Biochemist: The target is spermidine/spermine N1-acetyltransferase family member 2b from Percomorphaceae, and the binder is a nanobody.

Target sequence: VMNFAIRLATKADFKDIWRLLRVSLMDSQTILQHHGFKQNPCFECFVAVVPDEHKSKEGFTTVGCALYFDMYDTWKGQSVYLDHFYVMPEFRGFGIGKALLSNVAKEGAWLQLNVVDWNTPSLDFFAARGAQDITVKEGWHVIHFDGQNLDRLANETRQN

Starting nanobody: QVQLVESGGGVVQPGRSLRLSCAASGSTDLIGVMGWYRQAPGKQRELVASIFIRDGFTNYADSVKGRFTISRDNSKNTMYLQMNSLKPEDTAVYYCYALSNVVDEDDYVRVKMYWGQGTQVTVSS

Backbone model:
Amino acid sequence: VMNFAIRLATKADFKDIWRLLRVSLMDSQTILQHHGFKQNPCFECFVAVVPDEHKSKEGFTTVGCALYFDMYDTWKGQSVYLDHFYVMPEFRGFGIGKALLSNVAKEGAWLQLNVVDWNTPSLDFFAARGAQDITVKEGWHVIHFDGQNLDRLANETRQN
Amino acid sequence: QVQLVESGGGVVQPGRSLRLSCAASGSTDLIGVMGWYRQAPGKQRELVASIFIRDGFTNYADSVKGRFTISRDNSKNTMYLQMNSLKPEDTAVYYCYALSNVVDEDDYVRVKMYWGQGTQVTVSS
């Protein structure tokens, strides 16, 4: 039985947060980096920790993380967007991912994330926990104006 | 707070090189990642390259591997993107970004993302 705990990150976790973010880029758990709600988004962070007797081969006891931010939906109210979600491979299958997700879910009445269509392992993970793919079930599209496209849109009325 | 200022964009012919710079200022001591995104006309913003500040680990989009190199100077405040063998499809606005830890009053840590204003790169004959 693997003992673990989920907690908010503190400054003692700086090095582990960056290590986990680096490794997760290789596993593509982060689906979309965007700032549709805020220009400079600020993510809150949960970490998953194991006792020293369960540390990784490299000696790490911080073995997973979730980055999320609060948002407000005019229909659903206070909600959270999960931007990043990662558990080190040697610690998968022990319920750590589920516990991270559960702690993020407690932060809002509604939880949203985006998953790119080729990322089948992530889609299966979230579906197994009751996630609804609203693109398929309800026909919602994600529409972005960003960077140059946003600048062009913002400037059209000024140039009349 | 972190401010990012890009420079080095311009108009060049295919096959030529450009070097983009990104100068970071403000509270830069907790930055963990810097990198570049780009956005071509009519396309979504895409990751080009990133560098992890502490260990120098780099990551590249497949479309630029072997042609682009991300680096930073020893001062840790300026990041570069060397762009070689430029192609018309590299035409885009290039945005510097950074991820930084931010510590709140209760010593909890957040991760904040910062963007530059962008610099235009145009590759055309």

What does the site look like?

Structural biologist: It spans a helical stretch carrying target F14, K15, W18, R22 and L25, plus strand and loop segments around target A9 and F43. Numbering runs sequentially along each chain, without an antibody scheme. All structures are predicted, and the binding verdicts are computed from their interfaces rather than measured.

Biochemist: What does N to G at position 101, in CDR3, do?

Structural biologist: It is predicted to boost binding, and this design becomes the running best. Binder N101 lies against target F14 and W18 and hydrogen-bonds to W18, whereas glycine only grazes them. Lost contacts don't explain a gain, though glycine may relieve crowding beside these rings.

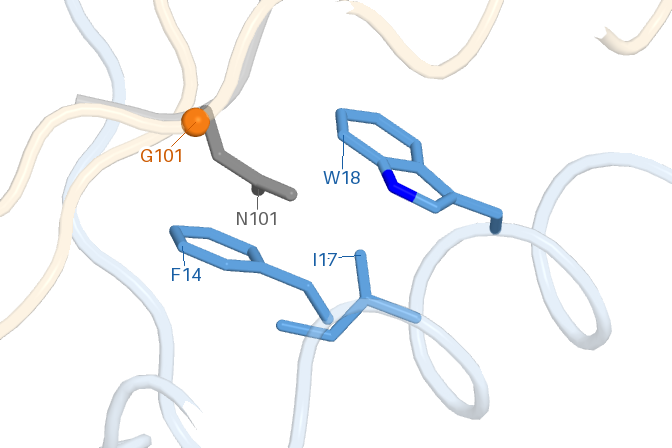
N to G at position 101 beside target F14, I17 and W18, with the old side chain gray, the new residue orange and the target blue. In every panel, a dashed line is a polar contact in that particular model; a bond that most other predictions lack is treated as absent in the text.

Biochemist: How about L to F at position 99, S to A at 100 and M to I at 113?

Structural biologist: This CDR3 combination underperforms the running best in silico. Binder F99 adds target L21, H34 and F43 to its W18 contact, and A100 remains peripheral. Binder I113 meets target F43 but loses methionine's contacts with H34 and P41, including a backbone hydrogen bond to P41. That loss may matter, but no mutation is isolated.

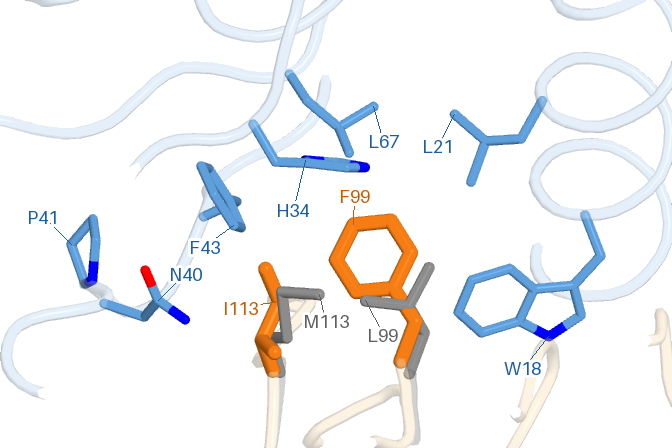
M to I at position 113 and L to F at 99, with target W18, H34, P41 and F43.

Biochemist: And V to L at position 33, in CDR1?

Structural biologist: Predicted binding is about the same, so valine stays. Leucine gives up valine's contact with target W18, perhaps offset by new contacts elsewhere with target R22 and T10.

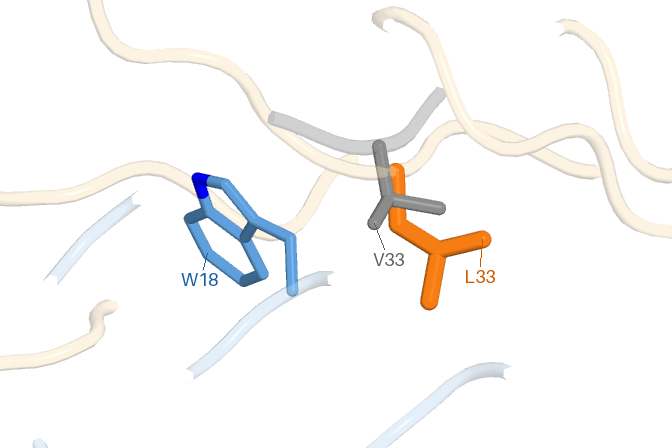
V to L at position 33, near target W18.

Biochemist: What about V to I at position 111, in CDR3?

Structural biologist: The design ties in silico and is not kept. Isoleucine trades target C45 for F14 while preserving contacts with W18, F43 and L67 and the backbone hydrogen bond to F43. This hydrophobic patch apparently tolerates an extra carbon.

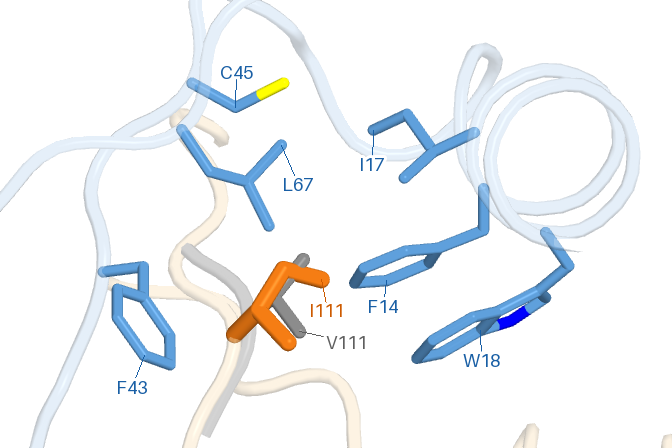
V to I at position 111, among target F14, W18, F43, C45 and L67.

Biochemist: In CDR2, how does F to L at position 52 fare?

Structural biologist: It is predicted to bind more weakly and is set aside. The ring covers target L21, R22 and L25, while leucine reaches W18 and R22, possibly leaving the target's leucines underused. Framework contacts with target D146 and Q148 also disappear.

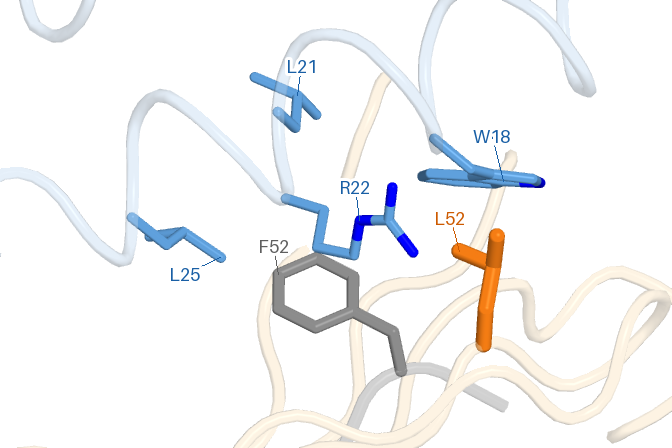
F to L at position 52, with target W18, L21, R22 and L25.

Biochemist: And K to V at position 112, in CDR3?

Structural biologist: The model sees little difference, and lysine stays. Both residues rest against target C42, suggesting that the positive charge is dispensable here.

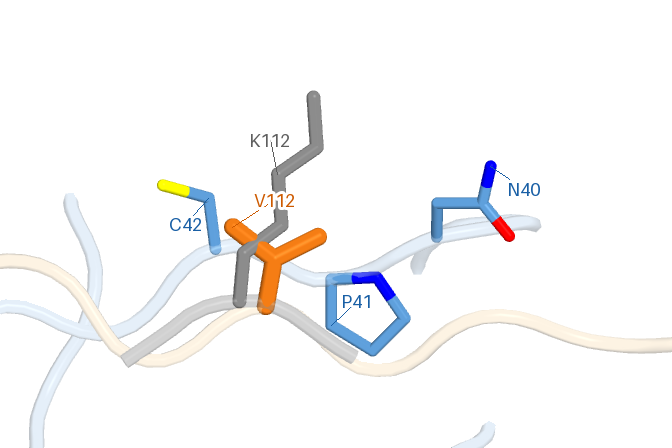
K to V at position 112, beside target N40, P41 and C42.

Biochemist: What happens with F to Q at position 52?

Structural biologist: It performs about as well as the running best in silico and is not adopted. Glutamine also loses target L21 and L25, but contacts W18 and R22 and hydrogen-bonds to the W18 backbone. That bond may provide compensation that leucine's side chain cannot.

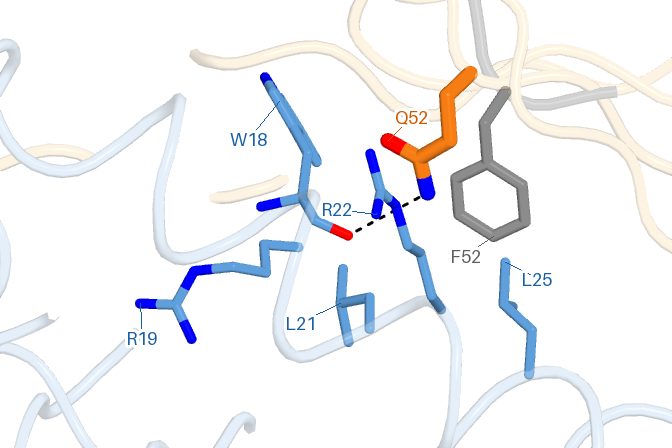
F to Q at position 52, with target W18, L21, R22 and L25.

Biochemist: And S to Y at position 100?

Structural biologist: Computed binding hardly moves, so serine remains. Either residue merely brushes target W18, and a new contact between binder Y114 and target N40 brings no evident benefit.

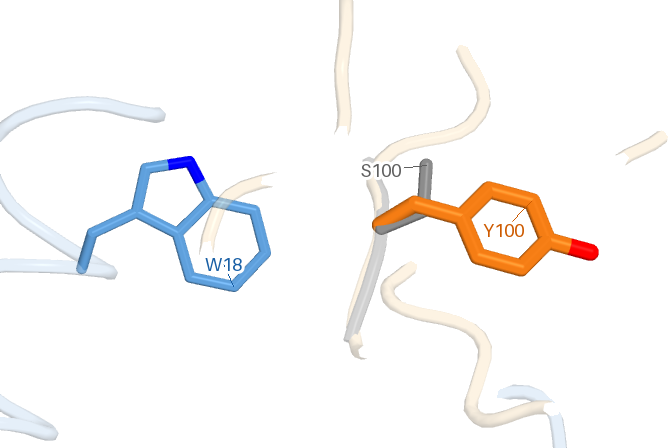
S to Y at position 100, near target W18.

Biochemist: What about combining F to L at position 52, F to G at 57 and L to F at 99?

Structural biologist: This design is predicted to bind more tightly and becomes the running best. Binder L52 again contacts target W18 and R22, while binder F99 extends from W18 to target L21, L25 and H84. Binder G57 exchanges ring contacts with target R22 and M26 for a backbone hydrogen bond to R22. Binder L47 and S50 join in, although D55 loses its salt bridge to target R22. Plausibly F99 covers the leucines that position 52 vacates, but the credit belongs to the combination.

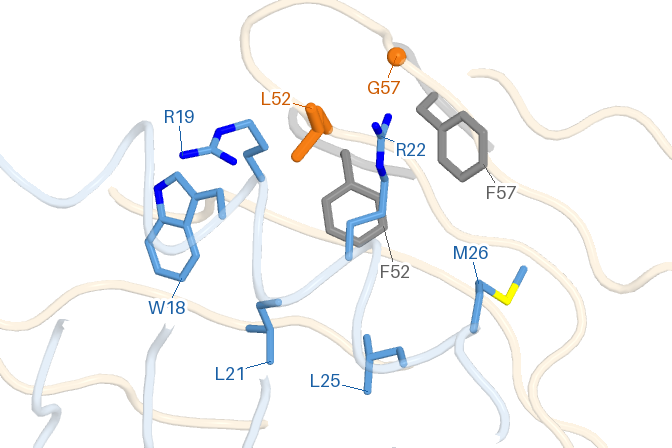
F to L at position 52 and F to G at 57, with target W18, R22, L25 and M26.

Biochemist: How about L to F at position 30, S to D at 50 and G to S at 101?

Structural biologist: By the model, that design is far less likely to bind, and it is dropped. Binder F30, in CDR1, loses leucine's faint contacts, and S101 now touches target F14. In CDR2, D50 turns serine's contact with target R22 into a salt bridge, but the pose shifts and binder G57 loses its bond to that arginine. A new charge pair need not improve the whole interface.

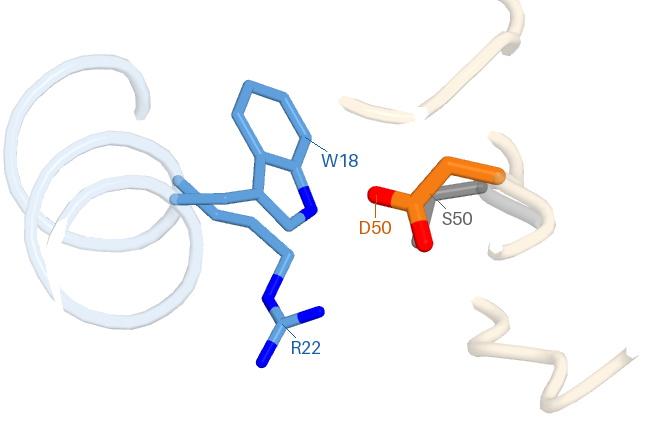
S to D at position 50 near target W18 and R22, with the old binder laid onto the new pose.

Biochemist: And G to Y at position 32, S to R at 100 and V to W at 111?

Structural biologist: Together they are predicted to diminish binding sharply, so none is kept. Beforehand, binder G32 and S100 skim target W18, and V111 nestles among target W18, F43 and L67. Afterwards, the nanobody cannot be placed reliably, so crowding by the larger side chains is only a guess.

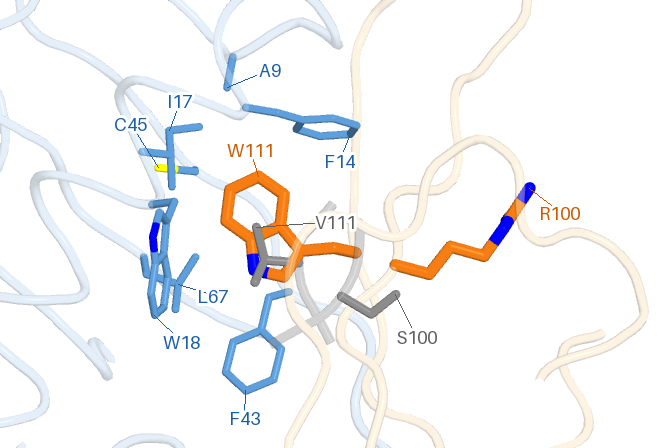
V to W at position 111 and S to R at 100, with target F14, W18, F43 and L67.

Biochemist: What does S to Y at position 50 do?

Structural biologist: It underperforms in silico, and serine stays. Tyrosine retains the contact with target R22, bonds to its backbone and reaches target L25. However, binder G57 loses its hydrogen bond to R22, hinting that the ring disturbs how the arginine sits.

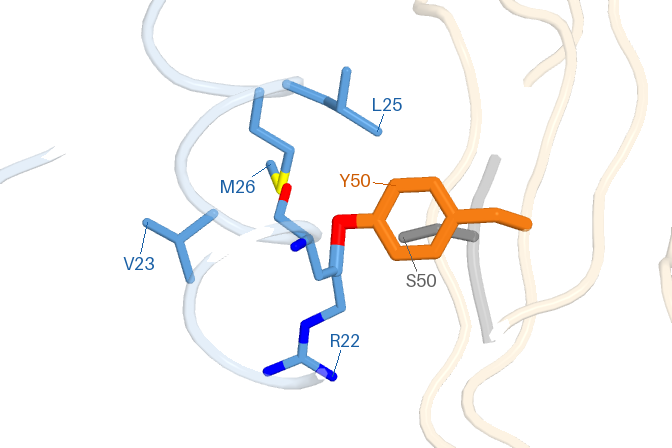
S to Y at position 50, beside target R22 and L25.

Biochemist: And G to F at position 32, in CDR1?

Structural biologist: The design is predicted to bind much more weakly and is discarded. Glycine sits at the edge of target W18, and phenylalanine leaves no trustworthy arrangement of the complex. This single mutation suggests there is no room for a ring, which could also account for the design with binder Y32.

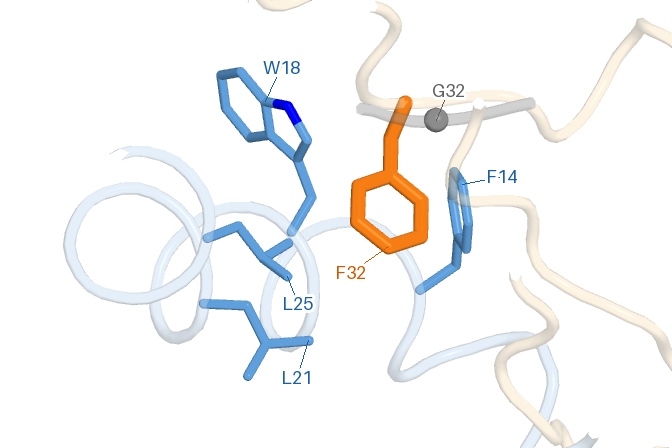
G to F at position 32, with target F14, W18, L21 and L25.

Biochemist: What about R to E at position 54, in CDR2?

Structural biologist: It outperforms the running best in silico and takes its place. Arginine puts a positive charge near target K15, whereas glutamate lies against that lysine and forms a salt bridge, probably turning repulsion into attraction. Framework residues Y37 and R45 also gain contacts with target L32 and H35 respectively, while binder L52 lets go of target R22.

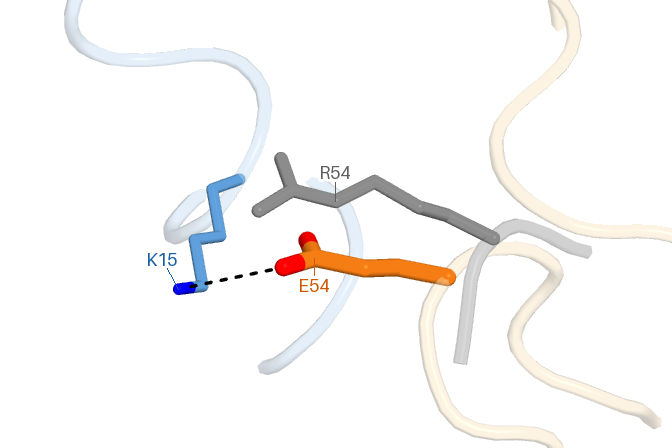
R to E at position 54, beside target K15.

Biochemist: And N to Y at position 59, also in CDR2?

Structural biologist: The model makes it less likely to bind, so asparagine remains. Both touch target M26, but tyrosine loses the hydrogen bond to the target V23 backbone, and binder Y37 loses its bond to target H35. The small amide seems better suited here.

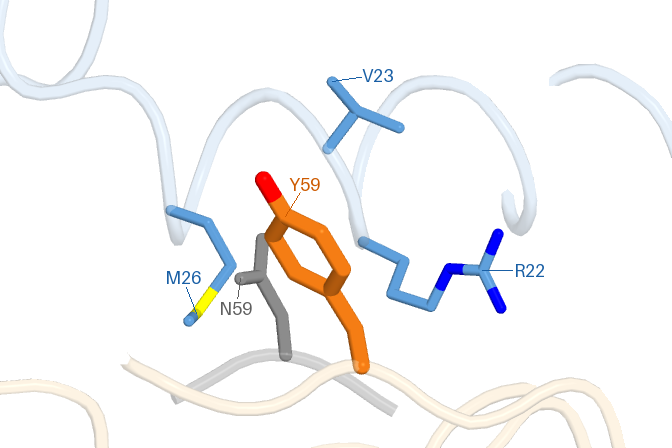
N to Y at position 59, with target R22, V23 and M26.

Biochemist: How do G to L at position 101, Y to V at 108 and V to F at 111 fare?

Structural biologist: They underperform heavily in silico and are not carried forward. Binder L101 presses on target F14, and F111 adds target I17 and C45, but V108 loses tyrosine's hold on target L8 and T10. The pose shifts, and binder Y37 leaves target H35. Extra bulk may displace CDR3, though the effects cannot be separated.

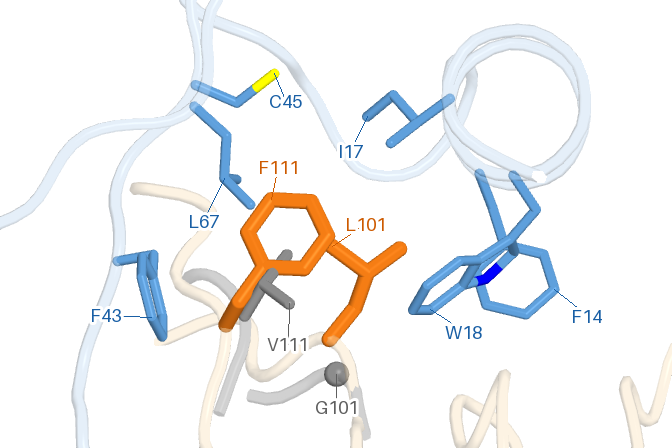
V to F at position 111 and G to L at 101, among target F14, I17, W18 and F43.

Biochemist: What about D to W at position 107, Y to H at 108 and K to Y at 112?

Structural biologist: Predicted binding is far weaker, so the running best stands. Binder W107 loses aspartate's backbone hydrogen bond with target K11, H108 keeps target L8 but not T10, and Y112 keeps target C42 but not N40. Binder Y37 again parts from target H35. Collectively, the mutations appear to loosen CDR3's grip.

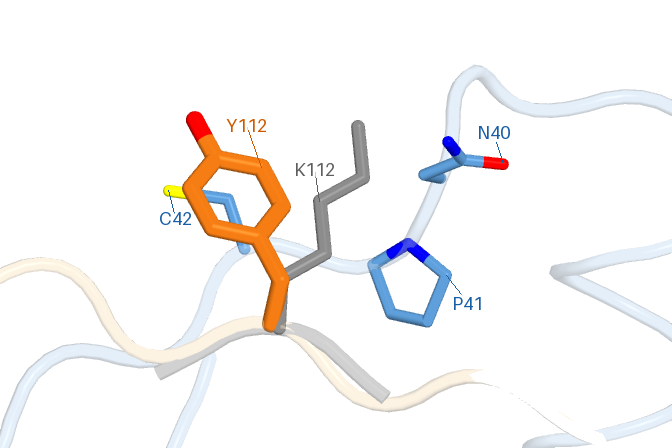
K to Y at position 112, beside target N40, P41 and C42.

Biochemist: And L to F at position 52, G to F at 57 and G to I at 101?

Structural biologist: This design is much less likely to bind, by the model, and is rejected. In the running best, binder L52 contacts target W18, G57 grazes target R22, and G101 skirts target F14 and W18. The new complex is too uncertain to assign contacts. Both phenylalanines are tolerated in the starting design, so I suspect I101 or crowding with binder F99.

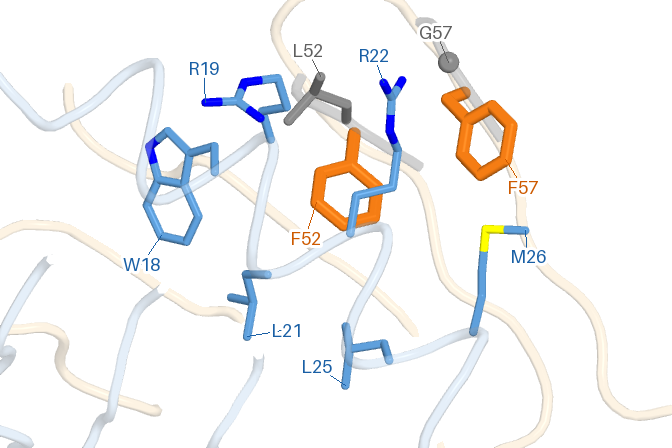
L to F at position 52 and G to F at 57, with target W18, R22, L25 and M26.

Biochemist: Which design is best overall?

Structural biologist: The one carrying F to L at position 52, R to E at 54, F to G at 57, L to F at 99 and N to G at 101. It is predicted to bind far more tightly than the start, with a confidently modelled interface.

Final nanobody: QVQLVESGGGVVQPGRSLRLSCAASGSTDLIGVMGWYRQAPGKQRELVASILIEDGGTNYADSVKGRFTISRDNSKNTMYLQMNSLKPEDTAVYYCYAFSGVVDEDDYVRVKMYWGQGTQVTVSS

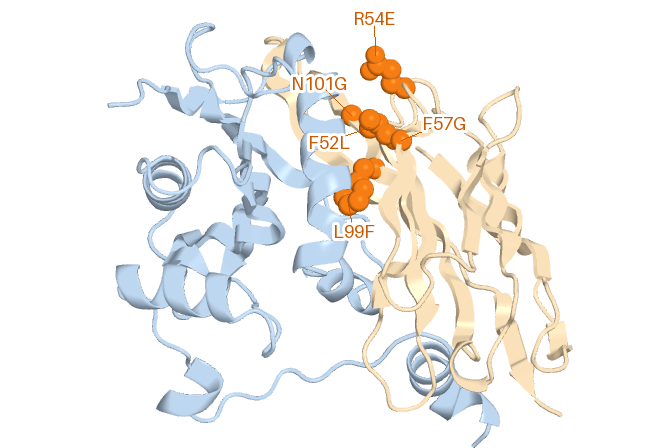
The whole final complex, with the target pale blue, the binder pale orange and side chains that differ from the start as orange spheres.

Biochemist: So what does this target want from a binder?

Structural biologist: The predictions favor a CDR3 whose backbone at positions 107, 109, 111 and 113 hydrogen-bonds to target K11, A9, F43 and P41, with valine or isoleucine at 111. They favor hydrophobic cover for target W18, L21 and L25, supplied by binder F99 and L52 in combination with G57. They also prefer an acidic residue at binder position 54 facing target K15, serine at 50 beside target R22, and asparagine at 59, while framework Y37 engages target H35.

They argue for glycine at binder positions 32 and 101, and against a positive charge at 54, rings at 32, 50 or 59, and combinations that add side-chain contacts at the cost of existing hydrogen bonds.